Nanobody substitutions against bacterial holo-[acyl-carrier-protein] synthase

The surface this nanobody covers on bacterial holo-[acyl-carrier-protein] synthase is mostly helical, with an adjoining loop. It combines arginines and a lysine with hydrophobic side chains and a few acidic ones. Every structure and binding outcome here comes from computation, with nothing measured.

Target sequence: MILGIGTDLVEIQRIRDSIAKGNRLARRILTPAEQSYVEEKQDPAPFIAARFAAKEAILKALGTGLADGINWTDMEIQRDAKGAPSVHLSGRAAEIATTKGVQTIHISLSHTRNQALAFALAEGNPPQ

Starting nanobody: EVQLVESGGGLVQAGGSLRLSCVASGITELSDYMAWYRQPPGNERDWVATIILDGEYYADSVKGRFTVSRDNAKNTLYLQMNSLEPEDTATYYCWDDDRKIWGQGTLVTVSS

Backbone model:
């Protein structure tokens, strides 16, 4: 059953401004694998924005956040064999997801020239 | 050198409000990832609120009462504190997560 949904929008210009300042935000938010992936891109800003939006959407879908001790790097946005985005949870985020009965988190990413959008759906069985 | 200076602390009665400011100097823009922490007397430093770009995050104990915001033109981070309780008594610190620097702190005392 659906246990939660979340969505988030990120202004890509805010990410471009962050990159111009030395890209410290990306290093704080992204896992090493995610950093390597976005750094491959000629224009990394939309890809960074999409991943930040995805992590925000996932937190909303789980009904949790930084107050529960989650690190941004507890969530890693990956690509499945068909190139579709997926998420791997670790650490505190994985613990909370398990406690809530979440078995799968589905994500979808999109962007315009100016904004990145993410949608997340938490699926599973509520605990007894 | 980059420095953070907090202000706006003081003595306030329970139920009152204060606005804390953190002015950053030696930089052209605030970091994208900024936070407020507090240290109650004789205790460890506790996380209060974080702002990342436009996203705001709060500890459960302050959610709904405190609001973090920024004014990049003034290089200033704010913490609006409403409905203050004696348990909010602490020295409040500004934290720049990108640069890993603390401010000097400003004392807030909430009396009953």
């Amino acid at each position: 059953m659906i246990l939660g949904i979340g969505t988030d929008l990120v202004e890509i210009q805010r990410i471009r401004d962050s990159i111009a300042k030395g890209n410290r935000l990306a290093r704080r938010i992204l896992t090493p694998a995610e950093q390597s992936y976005v750094e491959e891109k000629q224009d990394p800003a939309p890809f960074i924005a999409a991943r930040f939006a995805a992590k925000e959407a996932i937190l909303k879908a789980l009904g949790t956040g930084l107050a529960d001790g989650i690190n941004w790097t507890d969530m890693e946005i990956q690509r499945d064999a068909k190139g579709a985005p997926s998420v791997h949870l670790s650490g505190r985020a994985a613990e909370i997801a398990t406690t809530k009965g979440v078995q799968t988190i589905h994500i979808s990413l999109s962007h315009t020239r100016n904004q990145a959008l993410a949608f997340a759906l938490a699926e599973g069985n509520p605990p007894q | 050198e980059v420095q953070l200076v907090e202000s706006g602390g003081g003595l306030v009665q329970a139920g009152g409000s204060l606005r804390l400011s953190c002015v950053a100097s030696g930089i052209t823009e605030l970091s994208d990832y900024m936070a407020w922490y507090r240290q109650p007397p004789g205790n460890e430093r506790d996380w209060v609120a974080t702002i990342i770009l436009d996203g705001e995050y709060y500890a459960d104990s302050v959610k709904g009462r405190f609001t973090v915001s920024r004014d990049n033109a003034k290089n200033t981070l704010y913490l609006q504190m409403n409905s203050l309780e004696p348990e909010d008594t602490a020295t409040y610190y500004c934290w720049d997560d990108d640069r890993k620097i603390w401010g000097q702190g400003t004392l807030v005392t909430v009396s009953s």

Residues are numbered sequentially along each chain, without an antibody numbering scheme. Each variant makes one substitution in the nanobody and is compared with the current lead, initially the starting design.

What does D32E, in CDR1, do to binding?

Result: It is predicted to weaken binding greatly. The binder's Asp32 hydrogen-bonds to the target's Ser18, forms a salt bridge with Lys21 and rests against Leu25. With glutamate, no reliable pose emerges. The charge is unchanged, so the extra length probably disrupts a close fit.

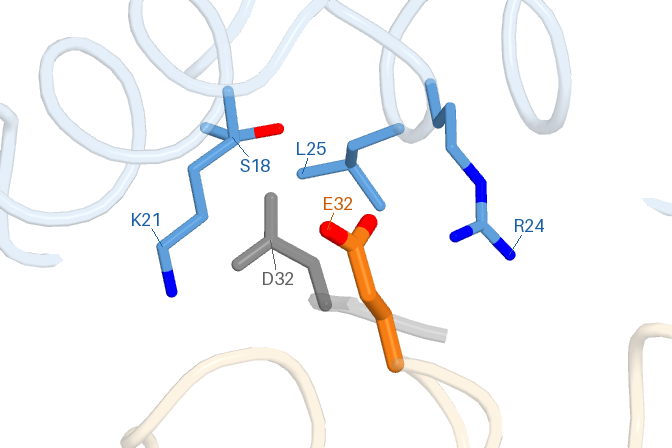
D32E near the target's Ser18, Lys21, Arg24 and Leu25, with the old side chain gray, the new one orange and target residues blue. Dashes in these pictures mark polar contacts in a single prediction; some don't hold up in repeat predictions, and the text doesn't count them.

How does R99H fare in CDR3?

Result: The substitution is predicted to be neutral and is not kept. Arg99 lies near the target's similarly charged Arg24, while histidine makes no lasting contact. That repulsion apparently costs little.

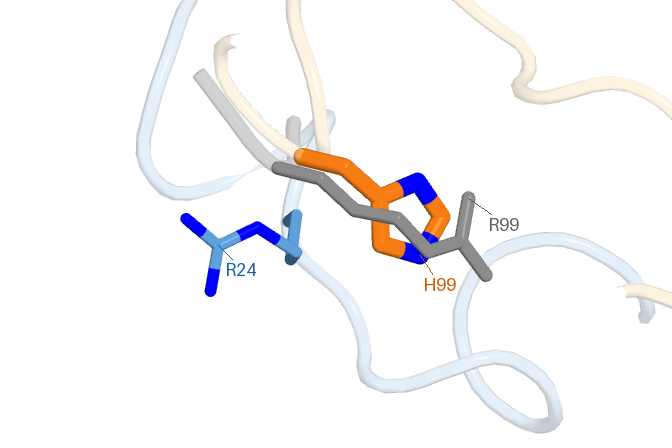
R99H beside the target's Arg24.

What follows from L53Y, in CDR2?

Result: Binding is predicted to be severely impaired. The binder's Leu53 nestles against the target's Arg14, Leu25 and Phe52, and the tyrosine variant has no dependable pose. A large ring with a polar tip may fit this mostly hydrophobic site poorly.

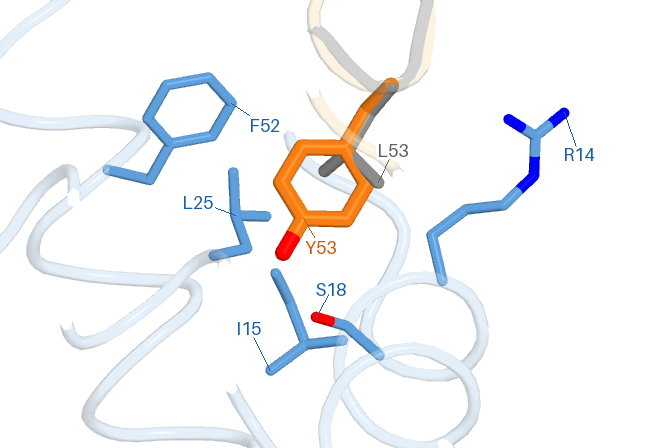
L53Y, overlaid on the lead's pose, with the target's Arg14, Ile15, Ser18, Leu25 and Phe52.

And L53I, at the same position?

Result: This is predicted to diminish binding. Isoleucine keeps leucine's partners and adds the target's Ile15. Elsewhere, the binder's Tyr57 shifts its packing from Glu56 to Leu59, and its Arg70 approaches the target's positive Arg14. Branching nearer the backbone may nudge the nanobody into a poorer position.

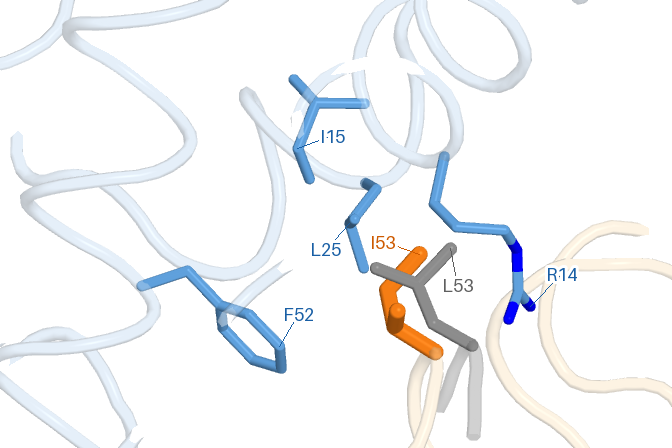
L53I among the target's Arg14, Ile15, Leu25 and Phe52.

What is the effect of S31M, in CDR1?

Result: A large loss of binding is predicted. Ser31 only grazes the target's Lys21, yet methionine leaves the complex without a credible pose. So faint a contact does not explain the loss.

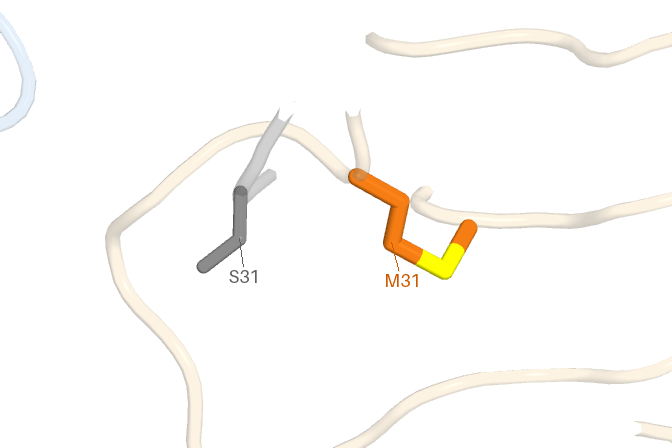
S31M, with no target residue near enough to draw.

How does D32W compare with the current lead?

Result: It is predicted to be strongly deleterious. No trustworthy pose is found. Tryptophan is bulky and uncharged, so it probably cannot reproduce aspartate's bonds to the target's Ser18 and Lys21.

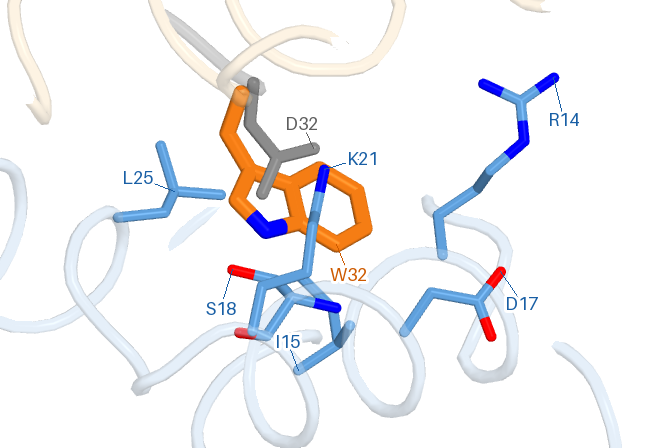
D32W, overlaid on the lead's pose, near the target's Arg14, Ile15, Asp17, Ser18, Lys21 and Leu25.

What does L30K do in CDR1?

Result: It is predicted to weaken binding. The backbone hydrogen bond from position 30 to the target's Lys21 survives, but the binder's Glu29 loses its salt bridge to that lysine. The binder's Tyr57 also stops packing against Glu56, and its Arg70 nears Arg14. Added positive charge may be unwelcome beside Lys21.

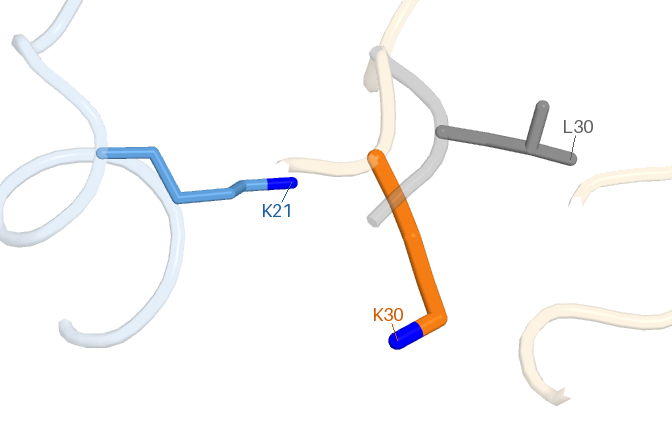
L30K next to the target's Lys21.

What happens with D32T?

Result: The substitution is predicted to impair binding sharply. Once again the pose is uncertain. Threonine can hydrogen-bond but cannot form a salt bridge with the target's Lys21. Together, the replacements suggest that position 32 needs both aspartate's charge and its short reach.

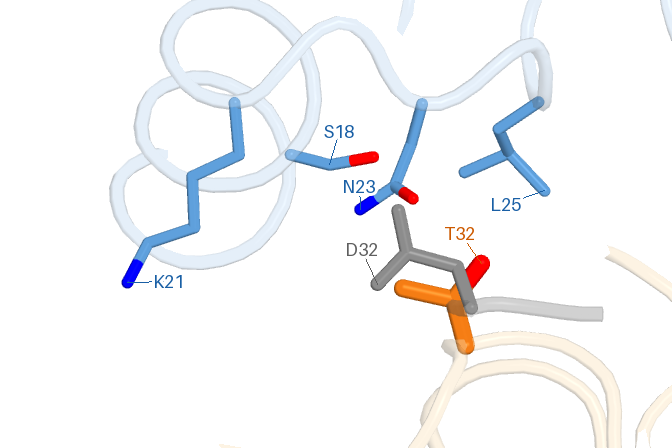
D32T with the target's Ser18, Lys21, Asn23 and Leu25.

How does G55S, in CDR2, affect binding?

Result: It is predicted to strengthen binding, and the variant becomes the current lead. Gly55 has no persistent target contact, whereas serine hydrogen-bonds to the target's Glu56. A small hydroxyl donor suits a carboxylate, which probably explains the gain. The binder's Arg99 also moves away from Arg24, though R99H suggests this matters little.

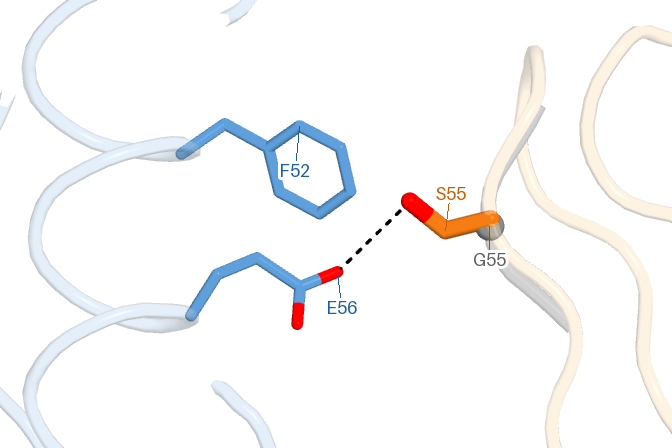
G55S near the target's Phe52 and Glu56.

With Ser55 in place, what does L53V do?

Result: Binding is predicted to diminish steeply. The variant settles into no convincing pose. Valine branches like isoleucine but is shorter, and may fail to fill leucine's place against the target's Arg14, Leu25 and Phe52.

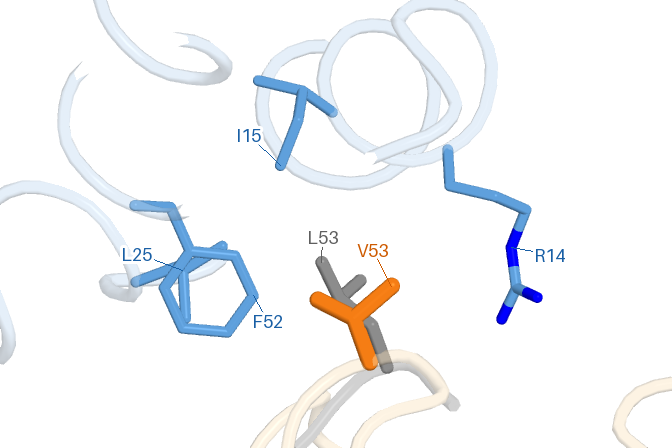
L53V among the target's Arg14, Ile15, Leu25 and Phe52.

What comes of Y57H, in CDR2?

Result: This is predicted to improve binding, and it joins G55S in the current lead. Like tyrosine, histidine hydrogen-bonds to the target's Glu56 and lies against Leu66 and Trp72. It gives up packing on Glu56, while the binder's Thr50 gains contact with Leu66. The smaller ring may let the surfaces settle closer while preserving the polar bond.

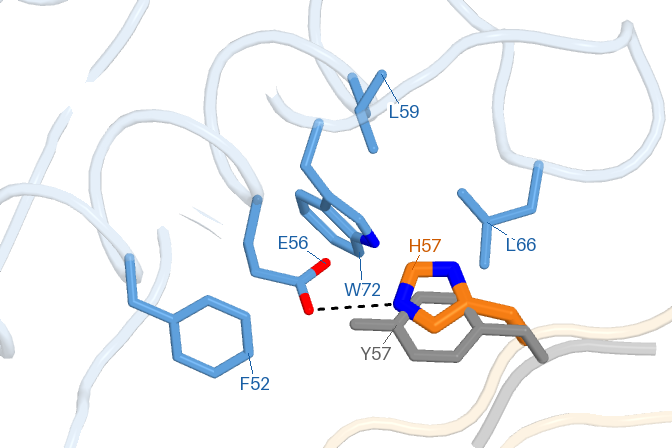
Y57H with the target's Phe52, Glu56, Leu59, Leu66 and Trp72.

How does the neighboring substitution Y58S fare?

Result: Predicted binding is essentially unchanged, so Tyr58 stays. Tyrosine and serine alike merely brush the target's Ala67, suggesting that the ring contributes little to the interface.

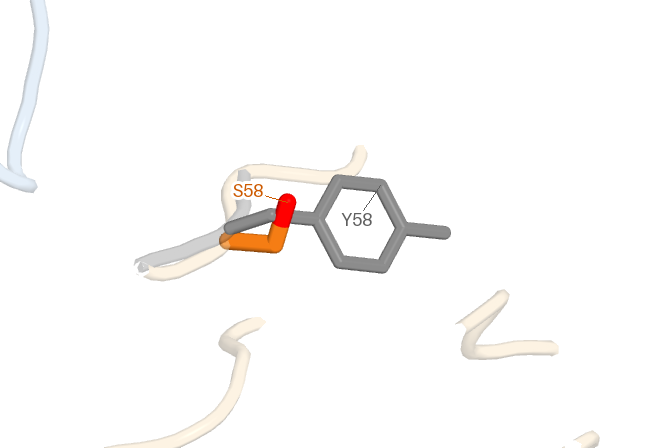
Y58S, with no target residue within drawing range.

What does D54G do in CDR2?

Result: It is predicted to be deleterious. Asp54 forms a salt bridge with the target's Arg14, which glycine hardly reaches. The binder's Ile52 gains packing on Leu25 and Ile29, its Leu53 backbone bonds to Arg14, and its Arg70 moves away from that arginine. These gains apparently cannot offset losing the salt bridge, along with hydrogen bonds from the binder's Leu30 to Lys21 and Tyr33 to Trp72.

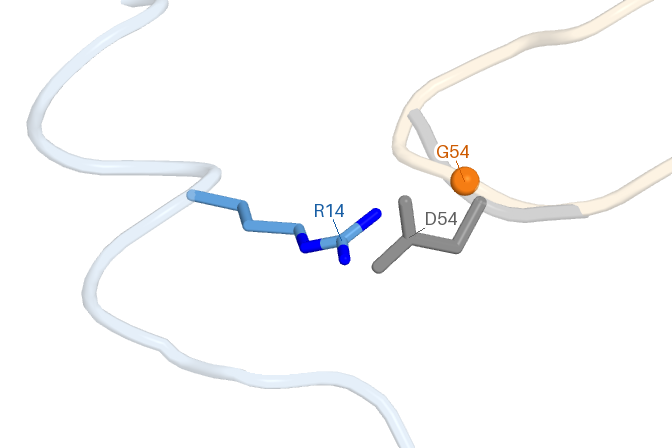
D54G beside the target's Arg14.

What is the effect of S55I?

Result: It is predicted to weaken binding drastically. No pose can be assigned with confidence. Isoleucine removes the hydroxyl that bonds to the target's Glu56. Since glycine was tolerated without that bond, hydrophobic bulk beside the carboxylate is probably an added problem.

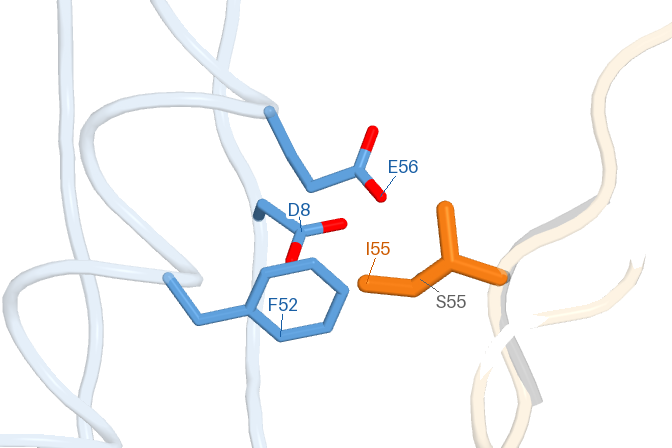
S55I, overlaid on the lead's pose, near the target's Asp8, Phe52 and Glu56.

How does L53F compare?

Result: Binding is predicted to be greatly impaired. Phenylalanine keeps leucine's partners and also reaches the target's Ile15 and Ser18, but the binder's Leu30 loses its backbone bond to Lys21. Touching more residues need not mean fitting better. This site appears to favor leucine's particular size and shape.

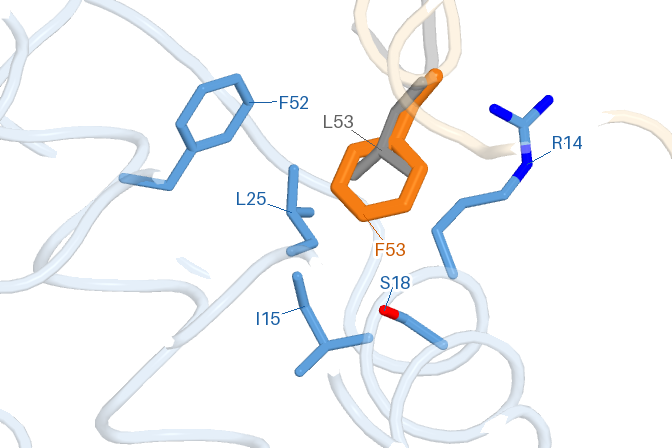
L53F with the target's Arg14, Ile15, Ser18, Leu25 and Phe52.

What does D98Y do in CDR3?

Result: It is predicted to be neutral and is not carried forward. Tyrosine lies against the target's Arg24, as aspartate does, and adds a hydrogen bond to the backbone of Leu25. The binder's Leu30 loses its bond to Lys21, so the changes may cancel.

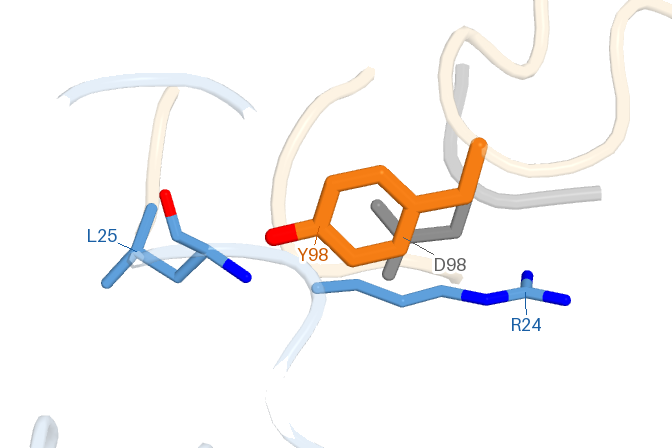
D98Y near the target's Arg24 and Leu25.

And D98K?

Result: This is predicted to diminish binding greatly. Lysine trades packing against the target's Arg24 for a hydrogen bond to Asn23, which the binder's Asp32 now also bonds to. The Leu30 bond to Lys21 is lost, as with D98Y. Because uncharged tyrosine is tolerated, the likelier cause is positive charge on an already basic patch.

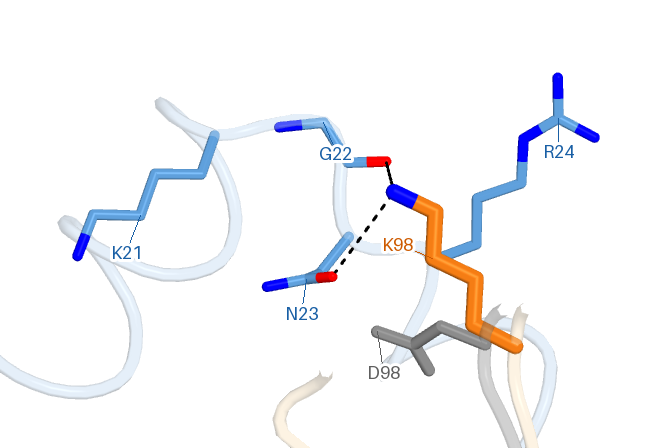
D98K near the target's Lys21, Gly22, Asn23 and Arg24.

The best design overall carries G55S and Y57H. It is predicted to bind far more strongly than the starting nanobody, and its interface is modelled with confidence.

Final nanobody: EVQLVESGGGLVQAGGSLRLSCVASGITELSDYMAWYRQPPGNERDWVATIILDSEHYADSVKGRFTVSRDNAKNTLYLQMNSLEPEDTATYYCWDDDRKIWGQGTLVTVSS

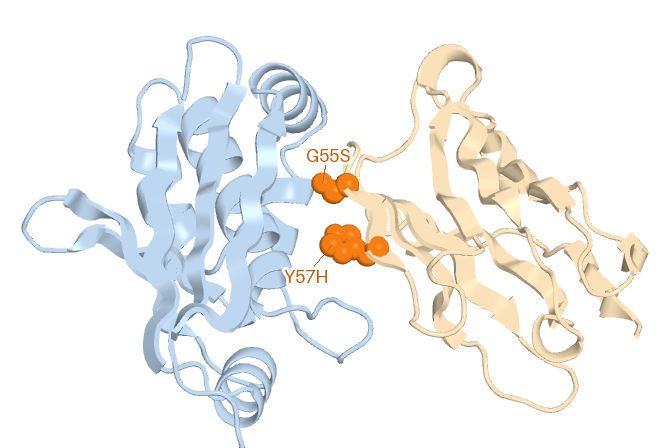
The final complex, with the target pale blue, the binder pale orange and side chains differing from the start as orange spheres.

For this target, the predictions favor acidic residues facing its basic patch: a short aspartate at binder position 32 for Ser18 and Lys21, and Asp54 for Arg14. They favor leucine at 53, against Arg14, Leu25 and Phe52. At the target's Glu56 they favor compact hydrogen-bonding partners, namely Ser55 and His57, whose ring also covers Leu66 and Trp72. The binder's Tyr33 and Asp97 engage Arg28, and its Trp47 and Ile52 supply hydrophobic packing, though none of these was varied.

Binder positions 58 and 99 tolerate the substitutions tried, and 98 accepts tyrosine. The predictions argue against lysine at 30 or 98, methionine at 31, hydrophobic bulk at 55, loss of the acid at 54, and even conservative replacements at 32 and 53.